# A nanobody against a 2Fe-2S ferredoxin-type domain

The starting design was a 120-residue nanobody set against a 2Fe-2S ferredoxin-type domain-containing protein from Acidobacteriota. All structures and binding effects were computed, not measured.

Target sequence: MAAPTTLFRPFTRLVKITILGKEFEVPENNPLLRCFQYLAPEAISYGRFCWNGECQSCRISFDLGDESASRAAISCKLMVQDGMRINGLTSEIRYGLRTLDLPKADE

Starting nanobody: EVQLAESGGGLVEPGGSLRLSCAASGRISKINTMGWGRQAPGKQRELVATILSDDQLYYVDSVKGRFTISRDNAKNTVYLQMNSLKPEDTAVYYCNALVILSSGRAITSWGQGTQVTVSS

Predicted structure:
């Protein structure tokens, strides 16, 4: 059996993000999808994500605070920043994070 | 609510070993990601070891090869085996976990800490 492979980039601190208004602590220096994996390892690890930017299953929308514009990004390529507020998720991401008791999004 | 209780800290000589334990209690359905952080006096807390629910492991370089994180899901307990301890490992060690309660709610929690002192 091969030795376990670490998938996280080096980190020593957690940063704060919000997902649909709920606050979480996630690893610094990692793509946001990896941070979702930190929060919900099994569902995200085994979800249908390409992890290389070729699919759109990990798309989110976010802002960086009060006066920042909302932006779309693919979370497998977006490096996390302290204070990120994630306000839109694909169905794939919402399902992967379903154990986190997130508020339901309206249409 | 959930509580994380660390134990196993103490005073040890350089080169010695300690095994830390962290038991989670409460109405717990699952514990997703667990880890250990440490904080030396005057310094920021740093995470040193993490174990995911699928057994993926992460260690910072300064402890690789010396520390081993493991868990016992039946006991809701995470362990940190610390070997070849050095004076620079002296810190208060904190357990961290993302816990899924029986209600379905997810909470992130930190323990109260256990002191580890490595000195001759």

Residues are numbered sequentially along each chain, not by an antibody scheme. The nanobody's CDR1 and CDR2 lay along the target's helical stretch around Tyr38 and Pro41, with binder Lys30 forming a salt bridge to target Glu42. Binder Tyr58 and framework Leu47 met the target's loop around Phe11, while CDR3 rested on the target's Leu39, Thr99 and Leu100. Each mutant was built on, and compared with, the best design so far, called the baseline. Edits always refer to the binder.

## CDR2 and its neighbouring loops

The edit Leu57→Asp in CDR2 had an unfavorable predicted effect on binding. Leu57 had only grazed the target's Thr6, and the mutant could not be placed with confidence. So marginal a contact did not explain the loss.

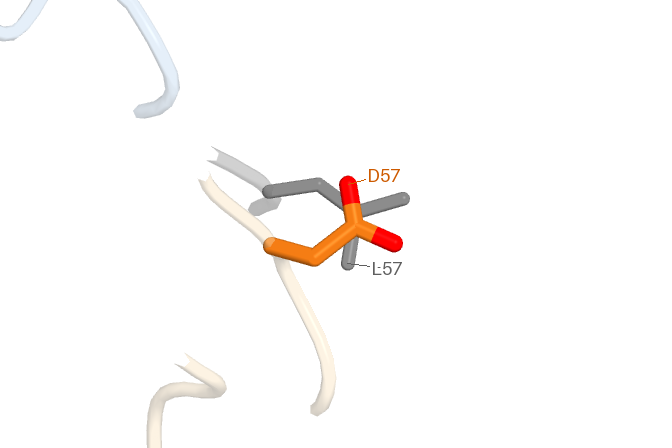
Leu57→Asp, with the old side chain gray and the new one orange; target residues, blue in the close-ups, are too distant to be drawn here. Only one of the repeated predictions is pictured each time, with dashes for its possible hydrogen bonds; the text follows the consensus of the predictions, so the two can differ.

With Tyr58→Val, the nanobody was expected to bind less tightly. The tyrosine had packed against the target's Pro10 and Phe11 and hydrogen-bonded to the Phe11 backbone. No reliable pose emerged, plausibly because valine is too short to cover the same surface and has no polar group on its side chain.

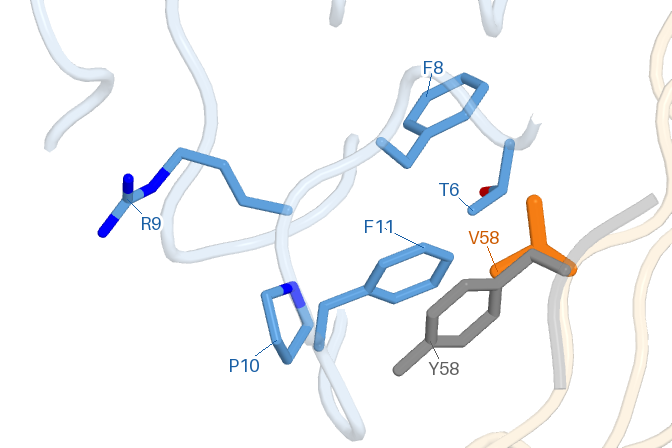
Tyr58→Val, laid onto the baseline pose beside the target's Phe8, Pro10 and Phe11.

Thr33→Asp, Tyr58→His and Ala106→Val together brought a decrease in computed binding. In CDR1, Thr33 had packed on the target's Tyr38 and hydrogen-bonded to its backbone, while Ala106 in CDR3 had lain against target Leu100. A charge beside Tyr38, a smaller ring at 58 or extra bulk at 106 could each have left the pose uncertain.

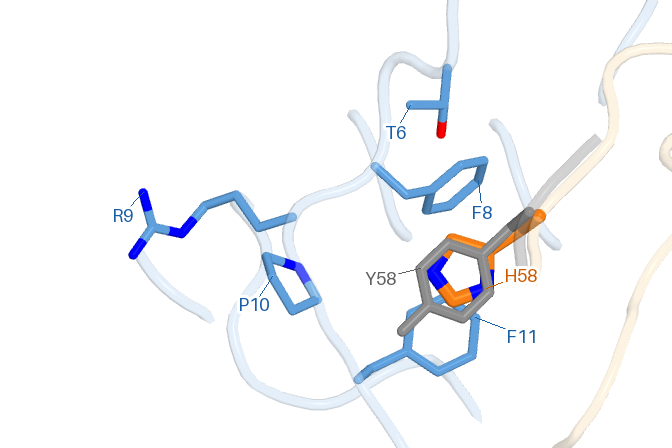
Tyr58→His, laid onto the baseline pose near the target's Pro10 and Phe11.

According to the prediction, Ser53→Ala, Leu98→Pro and Gly104→Pro made the binder worse at holding the target. Of the three, only Leu98 had made a firm contact, with target Leu39. Proline restricts the backbone, so two of them may have distorted CDR3, though the mutant gave no dependable pose in which to check.

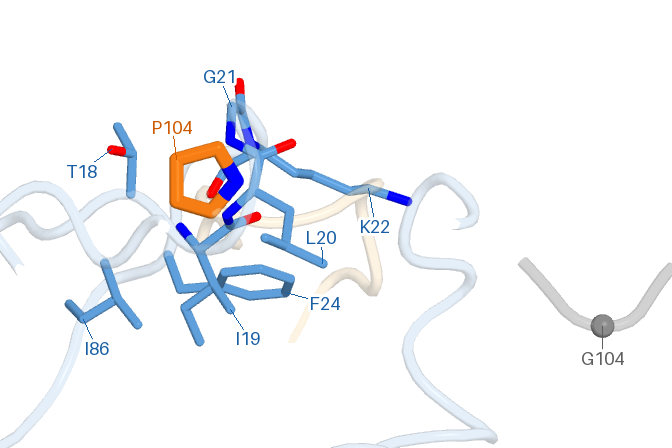
Gly104→Pro, laid onto the baseline pose near the target's Leu20, Lys22 and Phe24.

The modelled effect of Leu52→Phe, Ser53→Ala and Tyr58→Met was unfavorable. Leu52 had fitted against the target's Phe8 and Pro41, where a rigid ring might have been crowded, and methionine lacked the ring and hydroxyl of Tyr58. The binding mode became uncertain, and no single edit could be blamed.

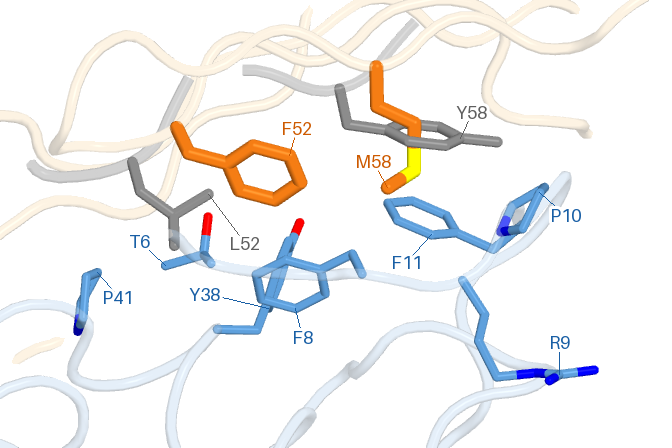
Tyr58→Met and Leu52→Phe, with the target's Phe8, Pro10, Phe11 and Pro41.

A mutant carrying Leu52→Ser, Gln56→Thr and Tyr58→Phe was predicted to bind less tightly. It kept a ring at 58 but dropped the hydroxyl, removed hydrophobic bulk at 52, and shortened the side chain that had reached target Leu7. With three changes and no trustworthy pose, the hydroxyl's own worth remained unknown.

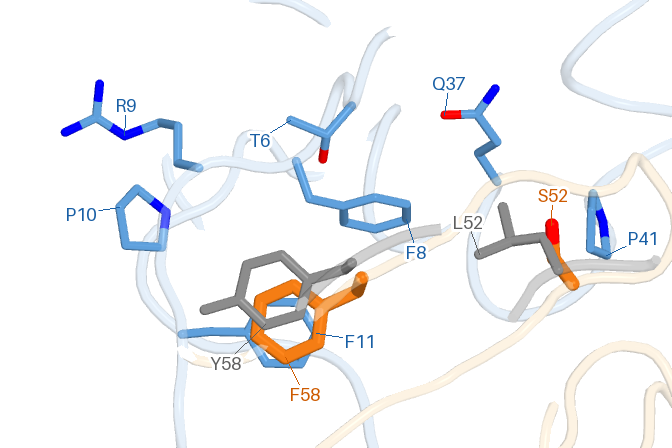
Tyr58→Phe and Leu52→Ser, laid onto the baseline pose among the target's Phe8, Phe11 and Pro41.

## The CDR2 turn and the target's Glu42

Asp54→Asn produced a large increase in computed binding. The aspartate had hydrogen-bonded to the target's Ser45. Asparagine kept that bond and also packed against target Pro41 and Glu42, while the backbone of binder Ala106 gained a hydrogen bond to target Lys22. The two side chains are almost the same size, so the likely benefit was the removal of a negative charge next to Glu42. Asn54 entered the baseline.

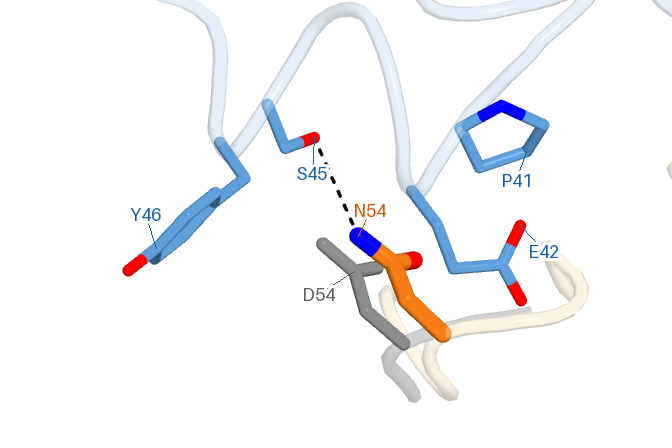
Asp54→Asn, with the target's Pro41, Glu42, Ser45 and Tyr46.

## CDR3, CDR1 and the surface around the target's Leu39

By the prediction, Leu98→Phe left the binder far worse at holding the target. Leucine had packed on target Leu39, and with phenylalanine no convincing pose was found. The larger ring apparently could not be accommodated in the interface as it then stood.

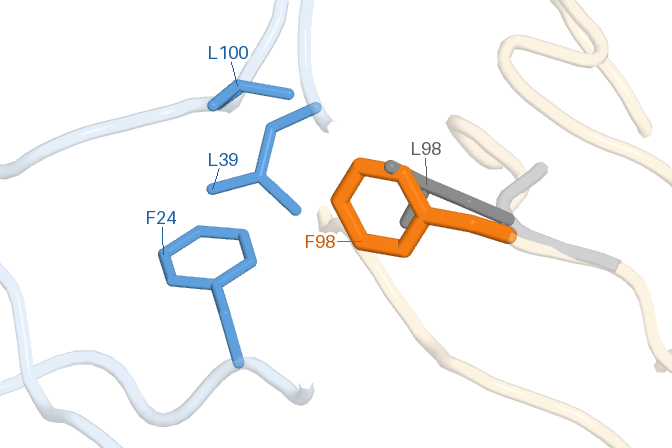
Leu98→Phe, laid onto the baseline pose beside the target's Phe24, Leu39 and Leu100.

Thr50→Asn, Ala106→Lys and Thr108→Lys had a strongly unfavorable predicted effect. Thr50 in CDR2 had packed on the target's Tyr38, Ala106 had touched target Leu100 as well as Lys22, and Thr108 had only brushed target Glu25. A long cation at 106 might have suited neither of its neighbours, but the mutant's placement was too doubtful to say.

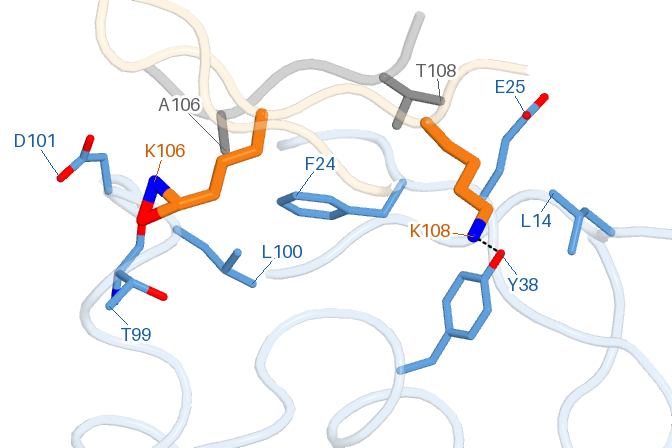
Ala106→Lys and Thr108→Lys, with the target's Phe24, Glu25, Leu100 and Asp101.

With Asn32→Val, Leu98→Ile and Arg105→Tyr, binding was expected to be much less tight. Asn32 had hydrogen-bonded to the backbone of target Leu39 and packed on target Pro41, whereas Arg105 had hardly touched the target. Valine's side chain cannot make that bond, and isoleucine changed the shape presented to Leu39. Either might explain why no pose was well supported.

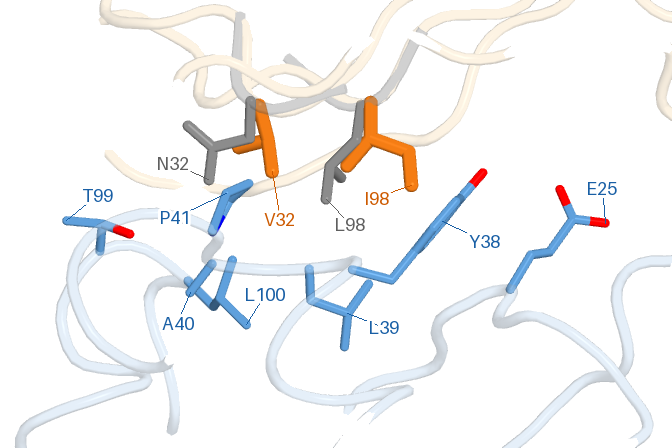
Asn32→Val and Leu98→Ile, laid onto the baseline pose near the target's Tyr38, Leu39 and Pro41.

Thr33→Ala with Leu98→Phe gave a large increase in modelled binding. Ala33 gave up the hydrogen bond to the target's Tyr38 backbone but still packed on that residue. Where leucine had reached only target Leu39, Phe98 contacted Phe24, Leu39 and Leu100. Binder Leu47, Leu52 and Thr108 gained packing on target Arg13, Tyr38 and Glu25 respectively, while Ala106 lost its hydrogen bond and its packing.

The same phenylalanine had fared badly alongside Thr33, so the smaller alanine may have let the nanobody settle with the ring in this hydrophobic patch. Ala33 was not tested alone, and both edits were carried forward.

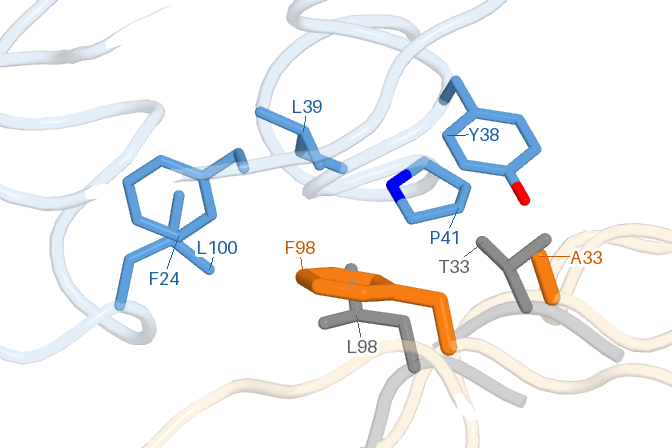
Leu98→Phe and Thr33→Ala, with the target's Phe24, Tyr38, Leu39 and Leu100.

Gly104→Arg and Ala106→Asp were predicted to make the binder much worse at holding the target. Both positions had been in only faint contact, 104 with the target's Leu100 and Asp101, and 106 with its Phe24 and Leu100. The pose became unreliable, perhaps from losing glycine's flexibility or from placing a carboxylate beside hydrophobic groups.

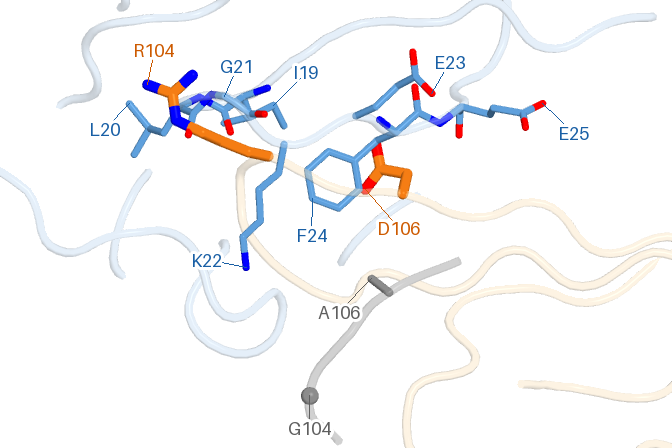
Gly104→Arg and Ala106→Asp, laid onto the baseline pose near the target's Lys22, Glu23 and Phe24.

Val99→Ala had essentially no predicted effect on binding. Although it sat next to Phe98 in CDR3, neither side chain made a steady contact with the target. The baseline kept valine.

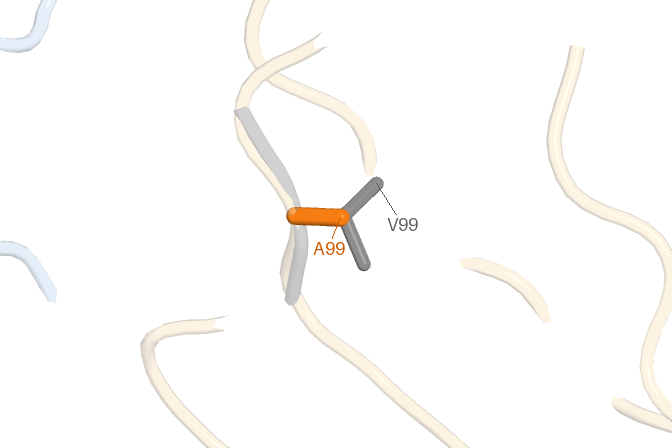
Val99→Ala, with no target residue near enough to be drawn.

## CDR2 and CDR1 between the target's Phe8 and Ser45

Following Lys30→Gln, Ser53→Asn and Tyr58→Leu, the nanobody was expected to bind far less tightly. In this baseline both Lys30 and Ser53 engaged the target's Glu42, by a salt bridge and a hydrogen bond. The mutant removed the charge, altered the hydrogen-bonding partner and took the ring away from target Pro10 and Phe11. It found no secure placement.

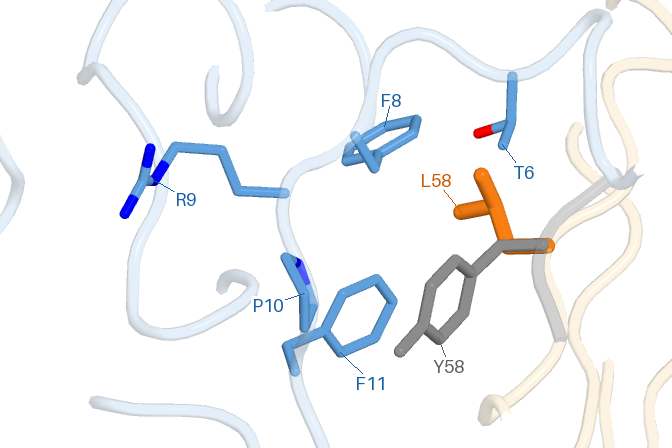
Tyr58→Leu, laid onto the baseline pose by the target's Phe8, Pro10 and Phe11.

Tyr58→Leu with Gly104→Ala caused a large decrease in computed binding. The pose was again uncertain, although the partners of target Glu42 were left unedited. Since Gly104 barely met the target, the lost ring and hydrogen bond at 58 were the more obvious suspects, but a need for glycine in CDR3 could not be excluded.

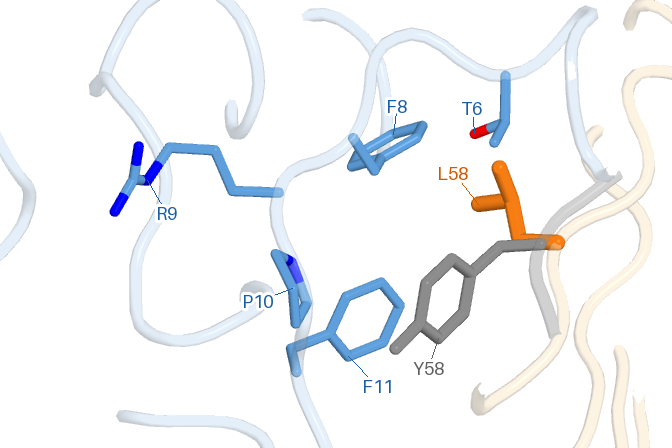
Tyr58→Leu, laid onto the baseline pose next to the target's Arg9, Pro10 and Phe11.

According to the prediction, Thr50→Ser and Phe98→Leu made the binder far worse at holding the target. Thr50 by then only skimmed the target's Phe11 and Tyr38, whereas Phe98 spanned three hydrophobic side chains. The lack of a credible pose was consistent with the ring mattering once Ala33 was present, although the serine may have contributed.

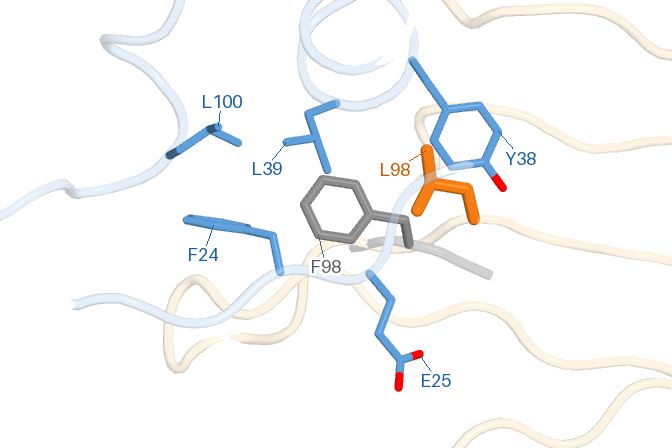
Phe98→Leu, with the target's Phe24, Tyr38, Leu39 and Leu100.

The predicted effect of Asn32→Arg, Leu52→Lys and Asn54→Trp was strongly unfavorable. All three original residues had packed on the target's Pro41, and the two asparagines had hydrogen-bonded to the target's Leu39 backbone and Ser45. The replacements were probably too bulky for this close fit, and lysine brought a charge toward target Phe8 and Tyr38. No pose could be assigned with confidence.

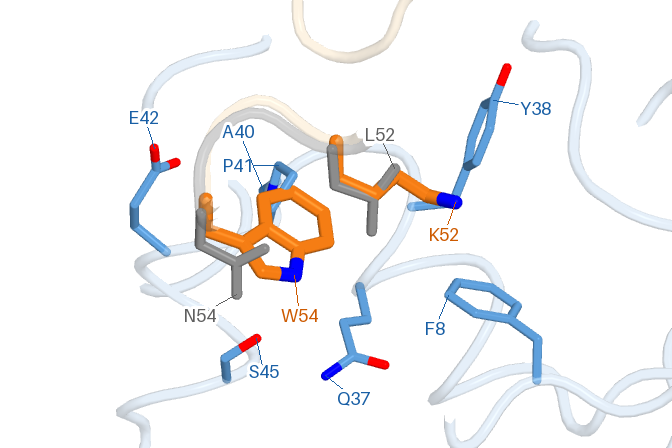
Leu52→Lys and Asn54→Trp, laid onto the baseline pose among the target's Phe8, Tyr38, Pro41 and Ser45.

With Asp55→Gly, Gln56→Met and Val99→Ala, the nanobody was expected to bind more tightly. Gln56 had by then been only grazing the target's Phe8, Gln37 and Ser45. Met56 packed on target Leu7, Phe8 and Gln37, and binder Tyr58 also gained contact with Phe8. A flexible nonpolar chain plausibly suited this largely hydrophobic patch. Positions 55 and 99 made no steady contact before or after, and Val99→Ala alone had been neutral, but glycine may have eased the CDR2 turn and could share the credit. All three edits joined the baseline.

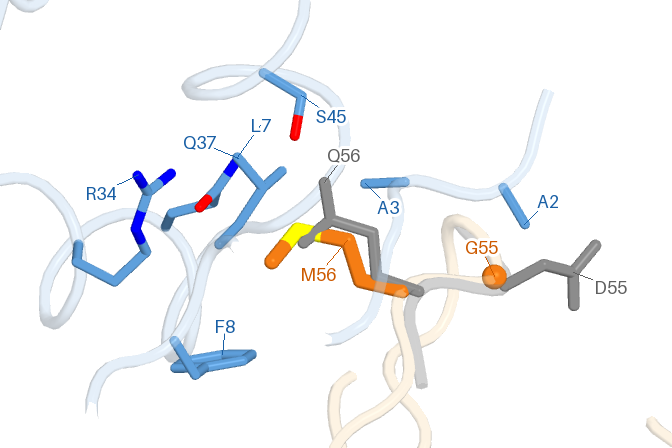
Gln56→Met and Asp55→Gly, with the target's Leu7, Phe8 and Gln37.

Lys30→Arg brought no appreciable change in computed binding. Arginine formed the same salt bridge with the target's Glu42, suggesting that either cation served. The baseline kept lysine.

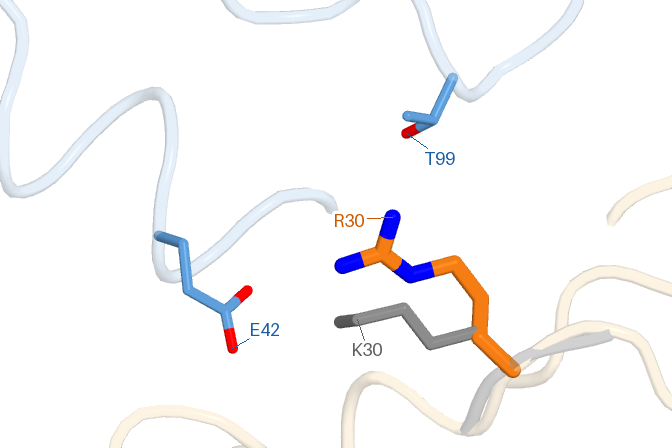
Lys30→Arg, with the target's Glu42 and Thr99.

## The interface as a whole

The best design carried Thr33→Ala, Asp54→Asn, Asp55→Gly, Gln56→Met, Leu98→Phe and Val99→Ala. Its modelled interface was confident, and its predicted binding was far better than that of the starting nanobody.

Final nanobody: EVQLAESGGGLVEPGGSLRLSCAASGRISKINAMGWGRQAPGKQRELVATILSNGMLYYVDSVKGRFTISRDNAKNTVYLQMNSLKPEDTAVYYCNAFAILSSGRAITSWGQGTQVTVSS

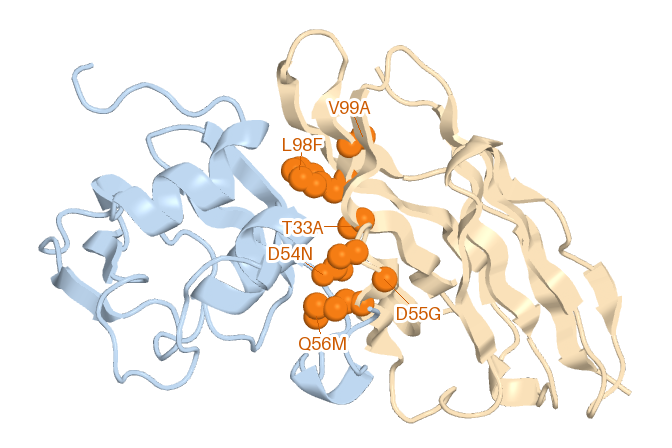
The whole final complex, with the target pale blue, the binder pale orange and the side chains that differ from the start as orange spheres.

Around the target's Pro41, Glu42 and Ser45, the predictions favored a neutral amide at binder position 54 and accepted either lysine or arginine at 30. Asn32 and Ser53 supplied further hydrogen bonds, to the target's Leu39 backbone and Glu42.

On the target's Leu7 to Phe11 stretch, they favored tyrosine at 58, leucine at 52 and methionine at 56, the last in company with Gly55. Every mutant that replaced Tyr58 fared worse, though only valine was tested alone. Framework Leu47, never edited, extended the contact to target Leu14 and made a backbone hydrogen bond with target Thr12. On the target's Phe24, Leu39 and Leu100, the predictions favored phenylalanine at 98, but only when paired with the small Ala33 against target Tyr38.

They disfavored an acid at 54 or 57, and Phe98 alongside Thr33. On the weaker evidence of combined edits, they also disfavored prolines in CDR3, replacement of Gly104, charges at 106, and bulky or charged side chains at 32 and 52.